# Side-chain substitutions at a nanobody–SlmA interface

The target was the bacterial nucleoid occlusion factor SlmA.

Target sequence: MSKDKVSRKIQIMQTLASMLEDREPVKITTAELAKRTNITEAAIYRHFPSKRKIYQELVEFFEDSIFPRITSIKKDSPPEEVAGNIVMLVLTFCEKNKGISKILNREALSVDESKIENKVDLIFDRLALEIKQSFQNYEKETKKKLSLNANSASDLIVSCLEGQIQIFIRSKFKRDILQSWNEHWQIIKKAIFI

Starting nanobody, numbered sequentially along the chain: EVQLVESGGGLVQPGRSLTLSCAASGFNFFLYRYGWYRQAPGKQRELVAAIDSVKIKYIDSVRGRFTISRDNAKNSIYLQMNSLRPEDTALYYCAREGLFGIGPGAVDYWGQGTQVTVSS

This is the structural model for those sequences.
């Protein structure tokens, strides 16, 4: 396998993510992507059978970046810090991948991309479960009650996460969401872990 | 400011053990992936062991003898080196992999290194 072929597939993904970052929600065509990548549309189709597949692989890149690290966070962090670290992880990904954050907020999708939206829904359901489990583990390990049950506490944290992603995009990426989360988590943590 | 500070190197006899430590500061430790690299005299720097989020990788020459680990509470990475051999002699570096780039990851920060010398 030539290095150009591996590098080309990654280059196409990087270019699409960059285009998503630069634009309001607008349709990105394979012709525009090919032009921006300096290749033909046929070359794009040689690497990806459809534009939807490129979006799918960007979402899979998010999953592959996040969920293995959540496993490490759960093993290696105090249970009361796990939820805060999961949110920091996801927001840090969004800071580094502004274009993909629009996909996670369902803004950069063309007509008939419900399969991508469903996958994003499942990803946030999975994040909510991980956060809920961290609260359940805290109660089990410490024998202490939370101020909210684990499901309600997880709902609060996921609402904050999704809200920060939306604010990041709406501010044209000018909001310092990592600093904001650091400040918000300090207060939320005190409220939840009585 | 980002810091990776290695310690625990030294001169040891073949068959003995050493533990290398890498103390990290100035960044959110839990976000990153780490590795230990080594550079023997006259040779290129090579990966020894890496700790991905849930996976650990070793080069063949150290498998079964070396153990990499991390401790998020102490912001530290360790390399336990057992059954040391003269060919393990090298300058050992702690390394941090860059975050979340689309494409192959690359080391974005190197420690200064700690010398390990294995000889009679």

All structures and binding effects were evaluated in silico, and none was measured.

## The three binding loops

The first variant combined p.Leu31Asp in CDR1 with p.Ser53Trp and p.Val54Glu in CDR2. Leu31 had packed against target Leu89 and Thr92, its backbone hydrogen-bonding to Arg69. Ser53 and Val54 had rested on target Pro68, and Ser53 also on Ser72. The modelled interface deteriorated sharply, and the binder could not be placed reliably. Burying a charge at position 31 or crowding CDR2 could have been responsible. The starting design remained the template for further edits.

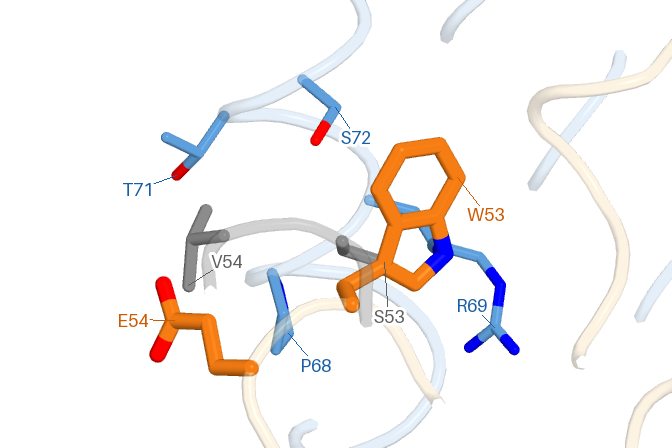
Edits p.Ser53Trp and p.Val54Glu (old side chains gray, new ones orange) with target Pro68, Arg69, Thr71 and Ser72 (blue). Here and below, any dashes link polar atoms that lie close in one sampled model; a bond that most other predictions lack is treated as absent in the text.

Next came p.Lys55Asn in CDR2 with p.Ile102Leu and p.Ala106Arg in CDR3. Only Ile102 had made steady contacts, packing on target Met13, Gln14 and Phe61 with a backbone hydrogen bond to Gln14. The edits were predicted to be tolerated, without benefit, and were not retained. Leu102 preserved those contacts and reached target Leu58, while Arg106 grazed target Asp4. Either aliphatic isomer apparently fitted position 102.

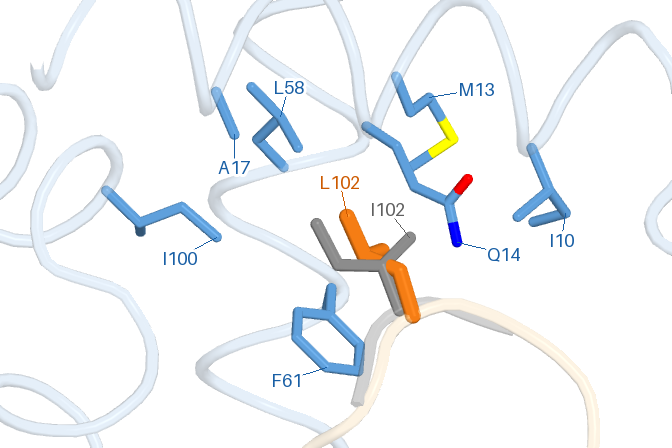
Edit p.Ile102Leu among target Met13, Gln14, Leu58 and Phe61.

A CDR1 variant carried p.Asn28Val, p.Leu31Lys and p.Arg33Gly. Asn28 had brushed target Met88, Leu31 had covered target Leu89 and Thr92, and Arg33 had lain near the similarly charged target Arg69. The predicted effect was strongly negative, and no dependable binding mode emerged. Both charges had now fared poorly at position 31, suggesting a need for a nonpolar side chain, although neither was tested alone.

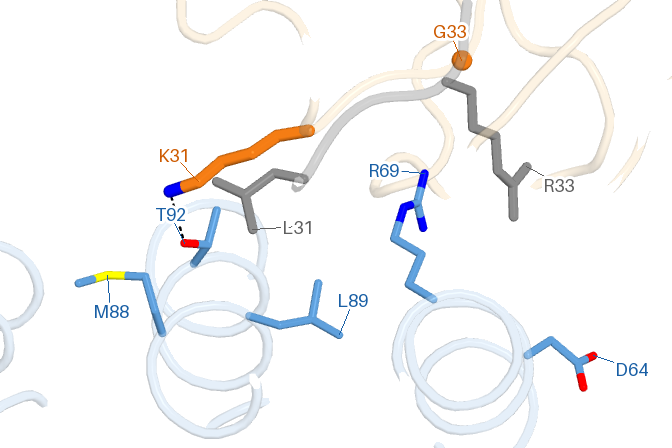
Edits p.Leu31Lys and p.Arg33Gly with target Arg69, Leu89 and Thr92.

## The phenylalanines of CDR3 and CDR1

The single edit p.Phe100Ile replaced a CDR3 residue that had contacted target Ser65, Arg69, Leu89, Thr92, Phe93 and Lys96 and formed a backbone hydrogen bond to Asn97. It was expected to reduce affinity, and the binder's placement became uncertain. Hydrophobicity alone seemed insufficient: isoleucine branches next to the backbone, which may have suited the site or the loop poorly.

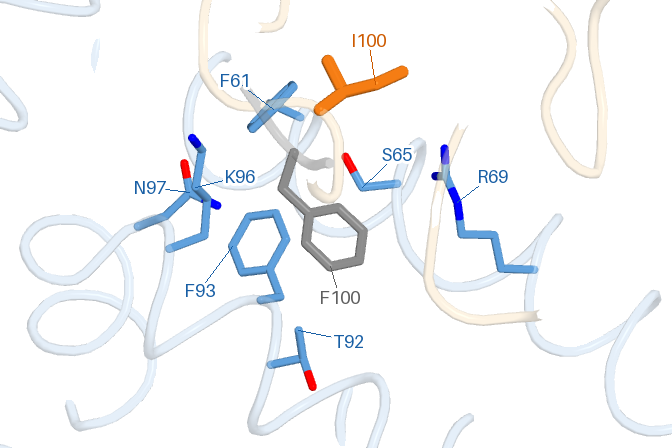
Edit p.Phe100Ile with target Ser65, Arg69, Thr92 and Phe93.

Another variant paired p.Arg33Ser with p.Phe100Asp, removing the positive charge near target Arg69 and the ring beside target Leu89 and Phe93. The modelled interface deteriorated. The binder shifted, leaving Asp100 only skimming target Lys96 and Asn97 and taking Phe30 off target Met88. Binder Ser33 and Asn72 gained hydrogen bonds to target Arg69 and Asp76, respectively, and Leu99 settled against target Arg69 and Thr92. These gains probably could not replace the nonpolar packing at position 100.

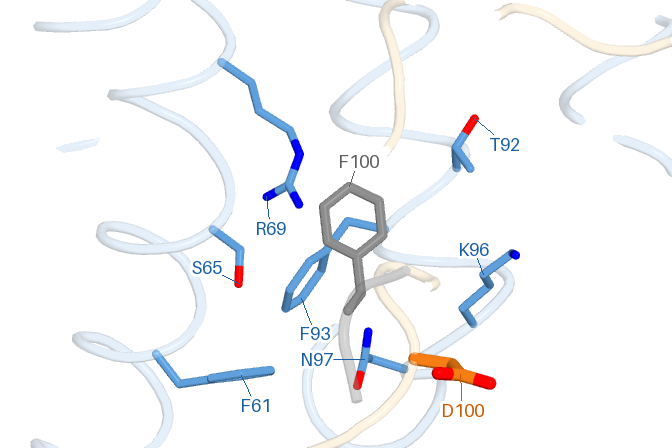
Edit p.Phe100Asp with target Phe93, Lys96 and Asn97.

Edits p.Phe30Ser and p.Leu99Ile were then combined. Phe30 had lain against target Ile73, Asn85 and Met88, whereas Leu99 had scarcely reached target Arg69, Thr92 and Lys96. The pair was predicted to be damaging. Ile99 packed against target Arg69, but Ser30 found no lasting partner and Leu31 lost target Thr92. Serine was probably too small and polar to cover the patch beneath the ring.

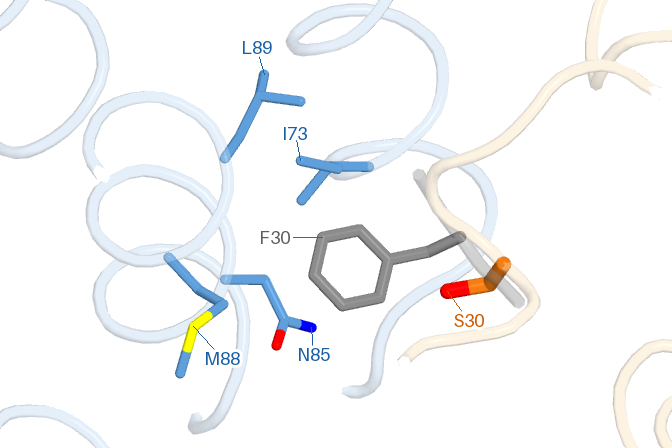
Edit p.Phe30Ser with target Ile73, Asn85 and Met88.

The next variant comprised p.Phe30Leu, p.Val54Leu and p.Gly103Thr. Phe30 had occupied that same patch, Val54 had contacted target Pro68, and Gly103 had grazed target Ile10. The predicted effect was negative. Leu30 only brushed target Asp76 and Ser77, Leu54 lay on target Thr71, and Leu31 again lost target Thr92. Thr103 hydrogen-bonded to target Gln14, while Ile102 lost its backbone bond there. Even a nonpolar replacement apparently failed to fill the ring's place, though the other edits may have contributed.

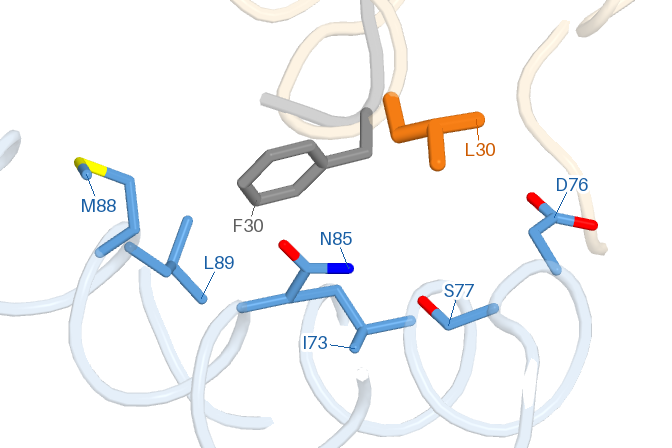
Edit p.Phe30Leu with target Ile73, Asp76, Ser77 and Met88.

## Around target Arg69 and Phe61

Edit p.Ser53Asp was introduced with p.Gly101Thr. Ser53 had rested on target Pro68 and Ser72, and Gly101 had lightly touched target Phe61. The modelled interface improved, and this variant became the template. Asp53 packed against target Pro68 and Arg69 and hydrogen-bonded to the Arg69 backbone, while Thr101 remained marginal. A carboxylate beside arginine offered a plausible explanation, but the two edits were not separated.

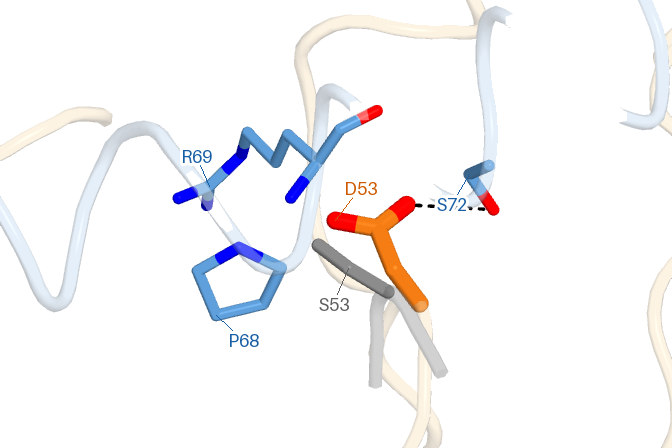
Edit p.Ser53Asp with target Pro68, Arg69 and Ser72.

On this template, p.Phe100Leu replaced the ring lying among target Ser65, Arg69, Leu89, Thr92, Phe93 and Lys96. The edit was expected to enhance affinity and was kept. Leu100 gave up target Arg69 and Lys96 but retained the other packing and the backbone bond to target Asn97. Target Arg69 now met binder Leu99, losing its bond to the Leu31 backbone and its proximity to binder Arg33. Leucine, branching farther out than isoleucine, may have fitted the site while allowing the two arginines to separate.

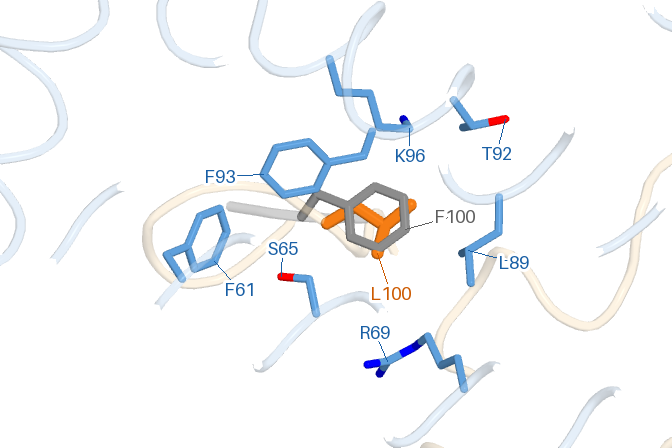
Edit p.Phe100Leu with target Arg69, Leu89, Thr92 and Phe93.

Edits p.Asn28Arg, p.Leu100Phe and p.Ile102Leu followed. Asn28 had skimmed target Met88, Leu100 had filled the site at target Leu89 and Phe93, and Ile102 had contacted target Met13, Gln14, Phe61 and Ile100. The combination was predicted to be highly damaging. Arg28 packed against target Met88, Leu102 lost target Ile100, and Phe100 restored the earlier arrangement, with binder Arg33 beside target Arg69. Renewed repulsion may have contributed, although the contacts did not explain so large a decline.

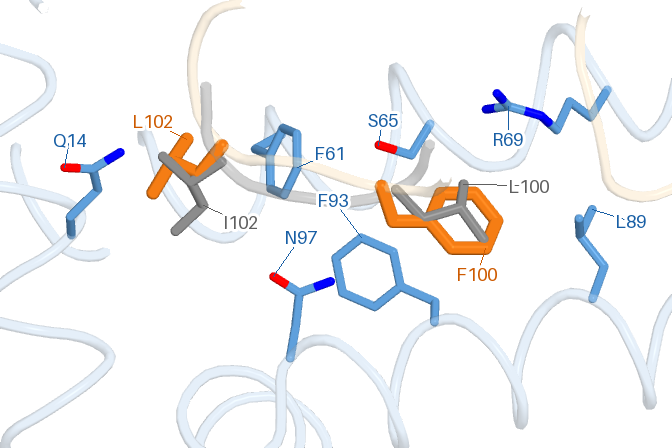
Edits p.Leu100Phe and p.Ile102Leu with target Gln14, Phe61, Arg69 and Phe93.

## The interface rim and the target's N-terminal region

A further variant combined p.Tyr34Met, p.Lys57Glu and p.Ile102Leu. Tyr34 in CDR1 and Lys57 in CDR2 had lacked steady partners, while Ile102 had sat against target Met13, Gln14, Phe61 and Ile100. The predicted effect was positive, and all three edits entered the template. Met34 made no regular contact, Glu57 grazed target Met1, and Leu102 kept every partner except target Ile100. Binder Val54 and Leu100 took over from Asp53 in packing on target Arg69. The benefit may have arisen indirectly through loop positioning, but it could not be assigned to one edit.

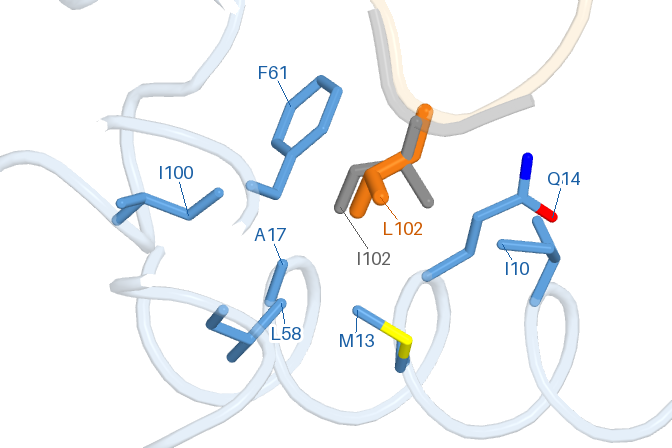
Edit p.Ile102Leu with target Met13, Gln14, Phe61 and Ile100.

Tested alone, p.Lys55Asn altered a CDR2 residue without a steady target contact. The modelled interface was essentially unchanged, and the template stood. Asn55 likewise found no partner, so the charge here seemed unimportant.

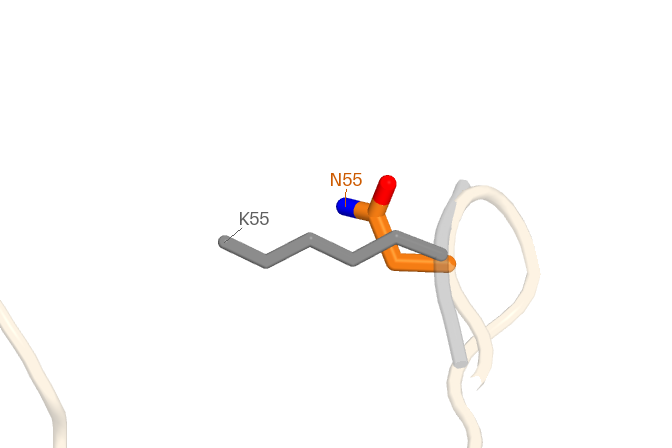
Edit p.Lys55Asn, with no target residue near enough to draw.

Edit p.Lys55Asn was then paired with p.Gly105Ser, at a CDR3 glycine that had just reached target Met1. The predicted effect was neutral, and neither edit was kept. Asn55 stayed unengaged, Ser105 made the same glancing contact, and Leu102 added target Ile10. Both edited positions appeared peripheral.

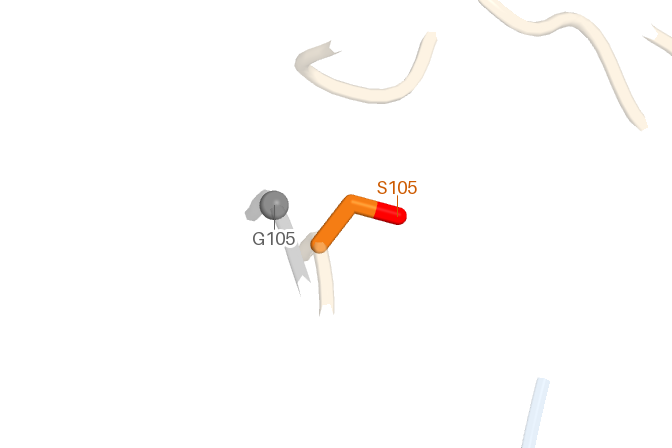
Edit p.Gly105Ser, with no target residue within drawing range.

## CDR1 and the length of CDR3

The next variant carried p.Phe30Thr and p.Leu102Asp. Phe30 had contacted target Ile73 and Asn85, and Leu102 had packed against target Met13, Gln14 and Phe61. The edits were expected to reduce affinity greatly, and no reliable complex was obtained. Two hydrophobic contacts had been removed at once, and a carboxylate beside methionine and phenylalanine would probably have been costly to strip of water.

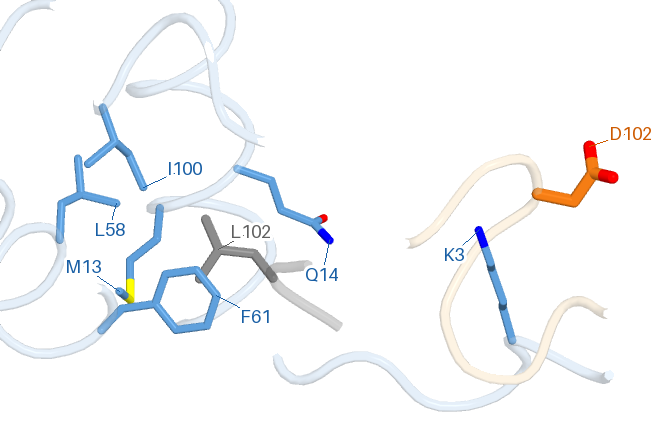
Edit p.Leu102Asp, superimposed on the template's pose, with target Met13, Gln14 and Phe61.

Edits p.Phe30Ser, p.Gly98Arg and p.Leu100Trp were made together. Phe30 had covered target Ile73 and Asn85, Gly98 had brushed target Lys96, and Leu100 had lain among target Ser65, Arg69, Leu89, Thr92 and Phe93. The modelled interface deteriorated severely, leaving the binding mode unresolved. Loss of the CDR1 ring, a positive charge near target Lys96 and an oversized indole were all plausible causes.

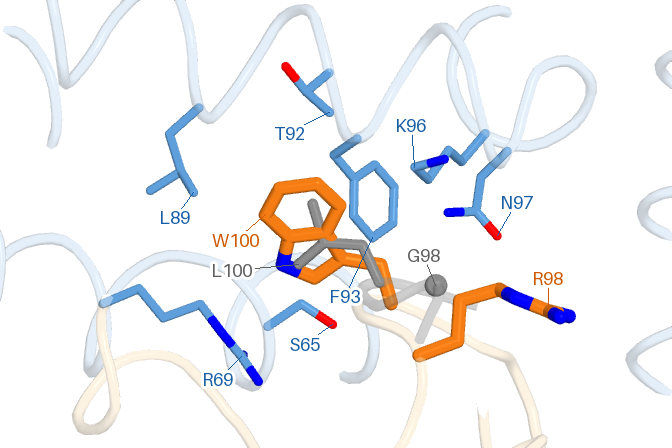
Edits p.Leu100Trp and p.Gly98Arg with target Leu89, Thr92, Phe93 and Lys96.

Along the flanks of CDR3, p.Glu97Leu, p.Gly98Glu and p.Ala106Arg were combined. Of the old residues, only Gly98 had approached the target, lightly touching its Lys96. The variant was predicted to be advantageous and became the template. None of the new side chains made a steady target contact, and Leu100 lost target Arg69, so the contacts did not explain the gain. Loop conformation or longer-range electrostatics may have been involved.

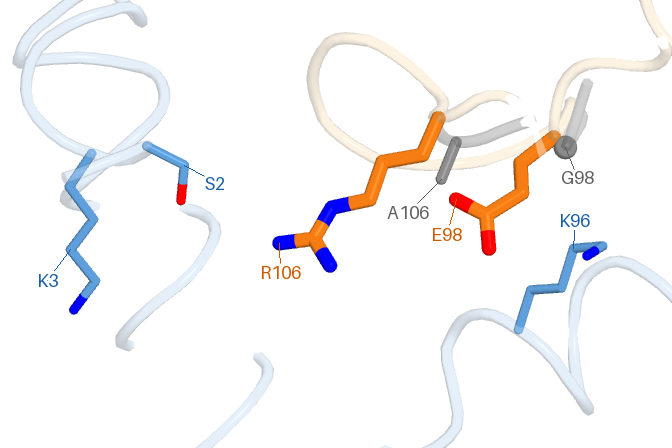
Edits p.Gly98Glu and p.Ala106Arg with target Ser2, Lys3 and Lys96.

## The aspartates of CDR2

Another variant comprised p.Asp52Ile, p.Asp53Asn and p.Arg106Leu. Asp52 had formed a salt bridge with target Arg69, Asp53 had rested on target Ser72 near the like-charged Asp76, and Arg106 had lacked a partner. The predicted effect was strongly negative. Ile52 and Leu106 made no lasting contacts. Target Arg69 was only grazed by Asn53 and lost binder Val54 and Leu99, although it regained Leu100. Removal of the salt bridge and its neighbouring charge was the likeliest cause, though neither was isolated here.

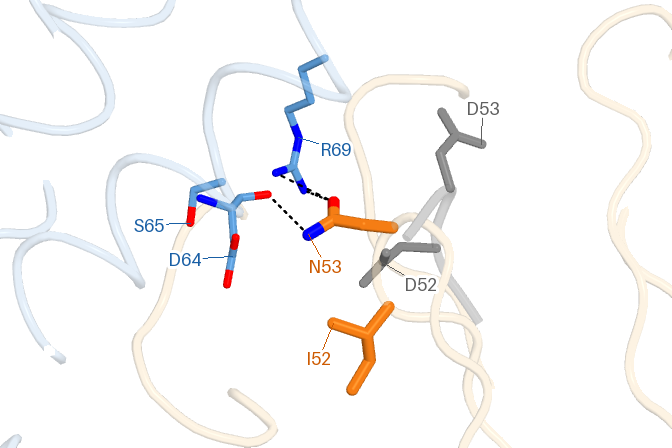
Edits p.Asp53Asn and p.Asp52Ile, with the old binder superimposed on the new pose, beside target Asp64, Ser65 and Arg69.

The single edit p.Asp53Leu replaced the aspartate beside target Ser72 and Asp76. It was expected to reduce affinity and was not adopted. Leu53 packed against target Arg69 and Ser72, with a backbone hydrogen bond to the latter. Binder Tyr32 bonded to target Lys96 and Leu100 regained target Arg69, but framework Asn72 lost its hydrogen bond and packing with target Asp76. The added contacts apparently mattered less than that framework interaction or the negative charge near Arg69.

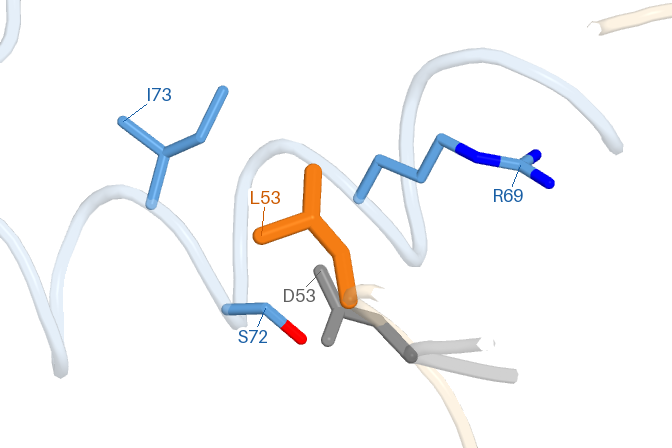
Edit p.Asp53Leu with target Arg69, Ser72 and Ile73.

## The complete interface

The best design carried p.Tyr34Met, p.Ser53Asp, p.Lys57Glu, p.Glu97Leu, p.Gly98Glu, p.Phe100Leu, p.Gly101Thr, p.Ile102Leu and p.Ala106Arg. Its interface was modelled with confidence and was predicted to be far better than that of the starting nanobody.

Final sequence: EVQLVESGGGLVQPGRSLTLSCAASGFNFFLYRMGWYRQAPGKQRELVAAIDDVKIEYIDSVRGRFTISRDNAKNSIYLQMNSLRPEDTALYYCARLELLTLGPGRVDYWGQGTQVTVSS

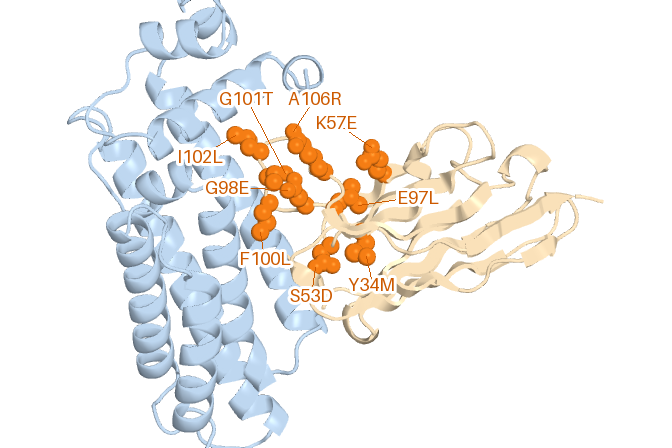
The final complex, with SlmA pale blue, the nanobody pale orange and side chains differing from the start as orange spheres.

The predictions favored four hydrophobic anchors on the binder. Phe30 supplied an aromatic ring against target Ile73, Asn85 and Met88, and Leu31 an aliphatic chain against target Leu89 and Thr92. Position 100, facing target Leu89, Thr92 and Phe93, preferred leucine to phenylalanine and phenylalanine to isoleucine. Position 102 accepted leucine or isoleucine against target Met13, Gln14 and Phe61. Backbone hydrogen bonds tied these two CDR3 positions to target Asn97 and Gln14, respectively.

Around target Arg69, the predictions favored an acidic CDR2, with Asp52 forming the salt bridge, Asp53 alongside, and Val54 and CDR3 Leu99 providing packing. Framework Asn72 added a hydrogen bond to target Asp76, while binder positions 55 and 105 tolerated the small polar replacements tried. The predictions argued against charges at binder positions 31, 100 and 102, smaller residues at 30, isoleucine or tryptophan at 100, and removal of the CDR2 aspartates, although much of this evidence came from combined edits.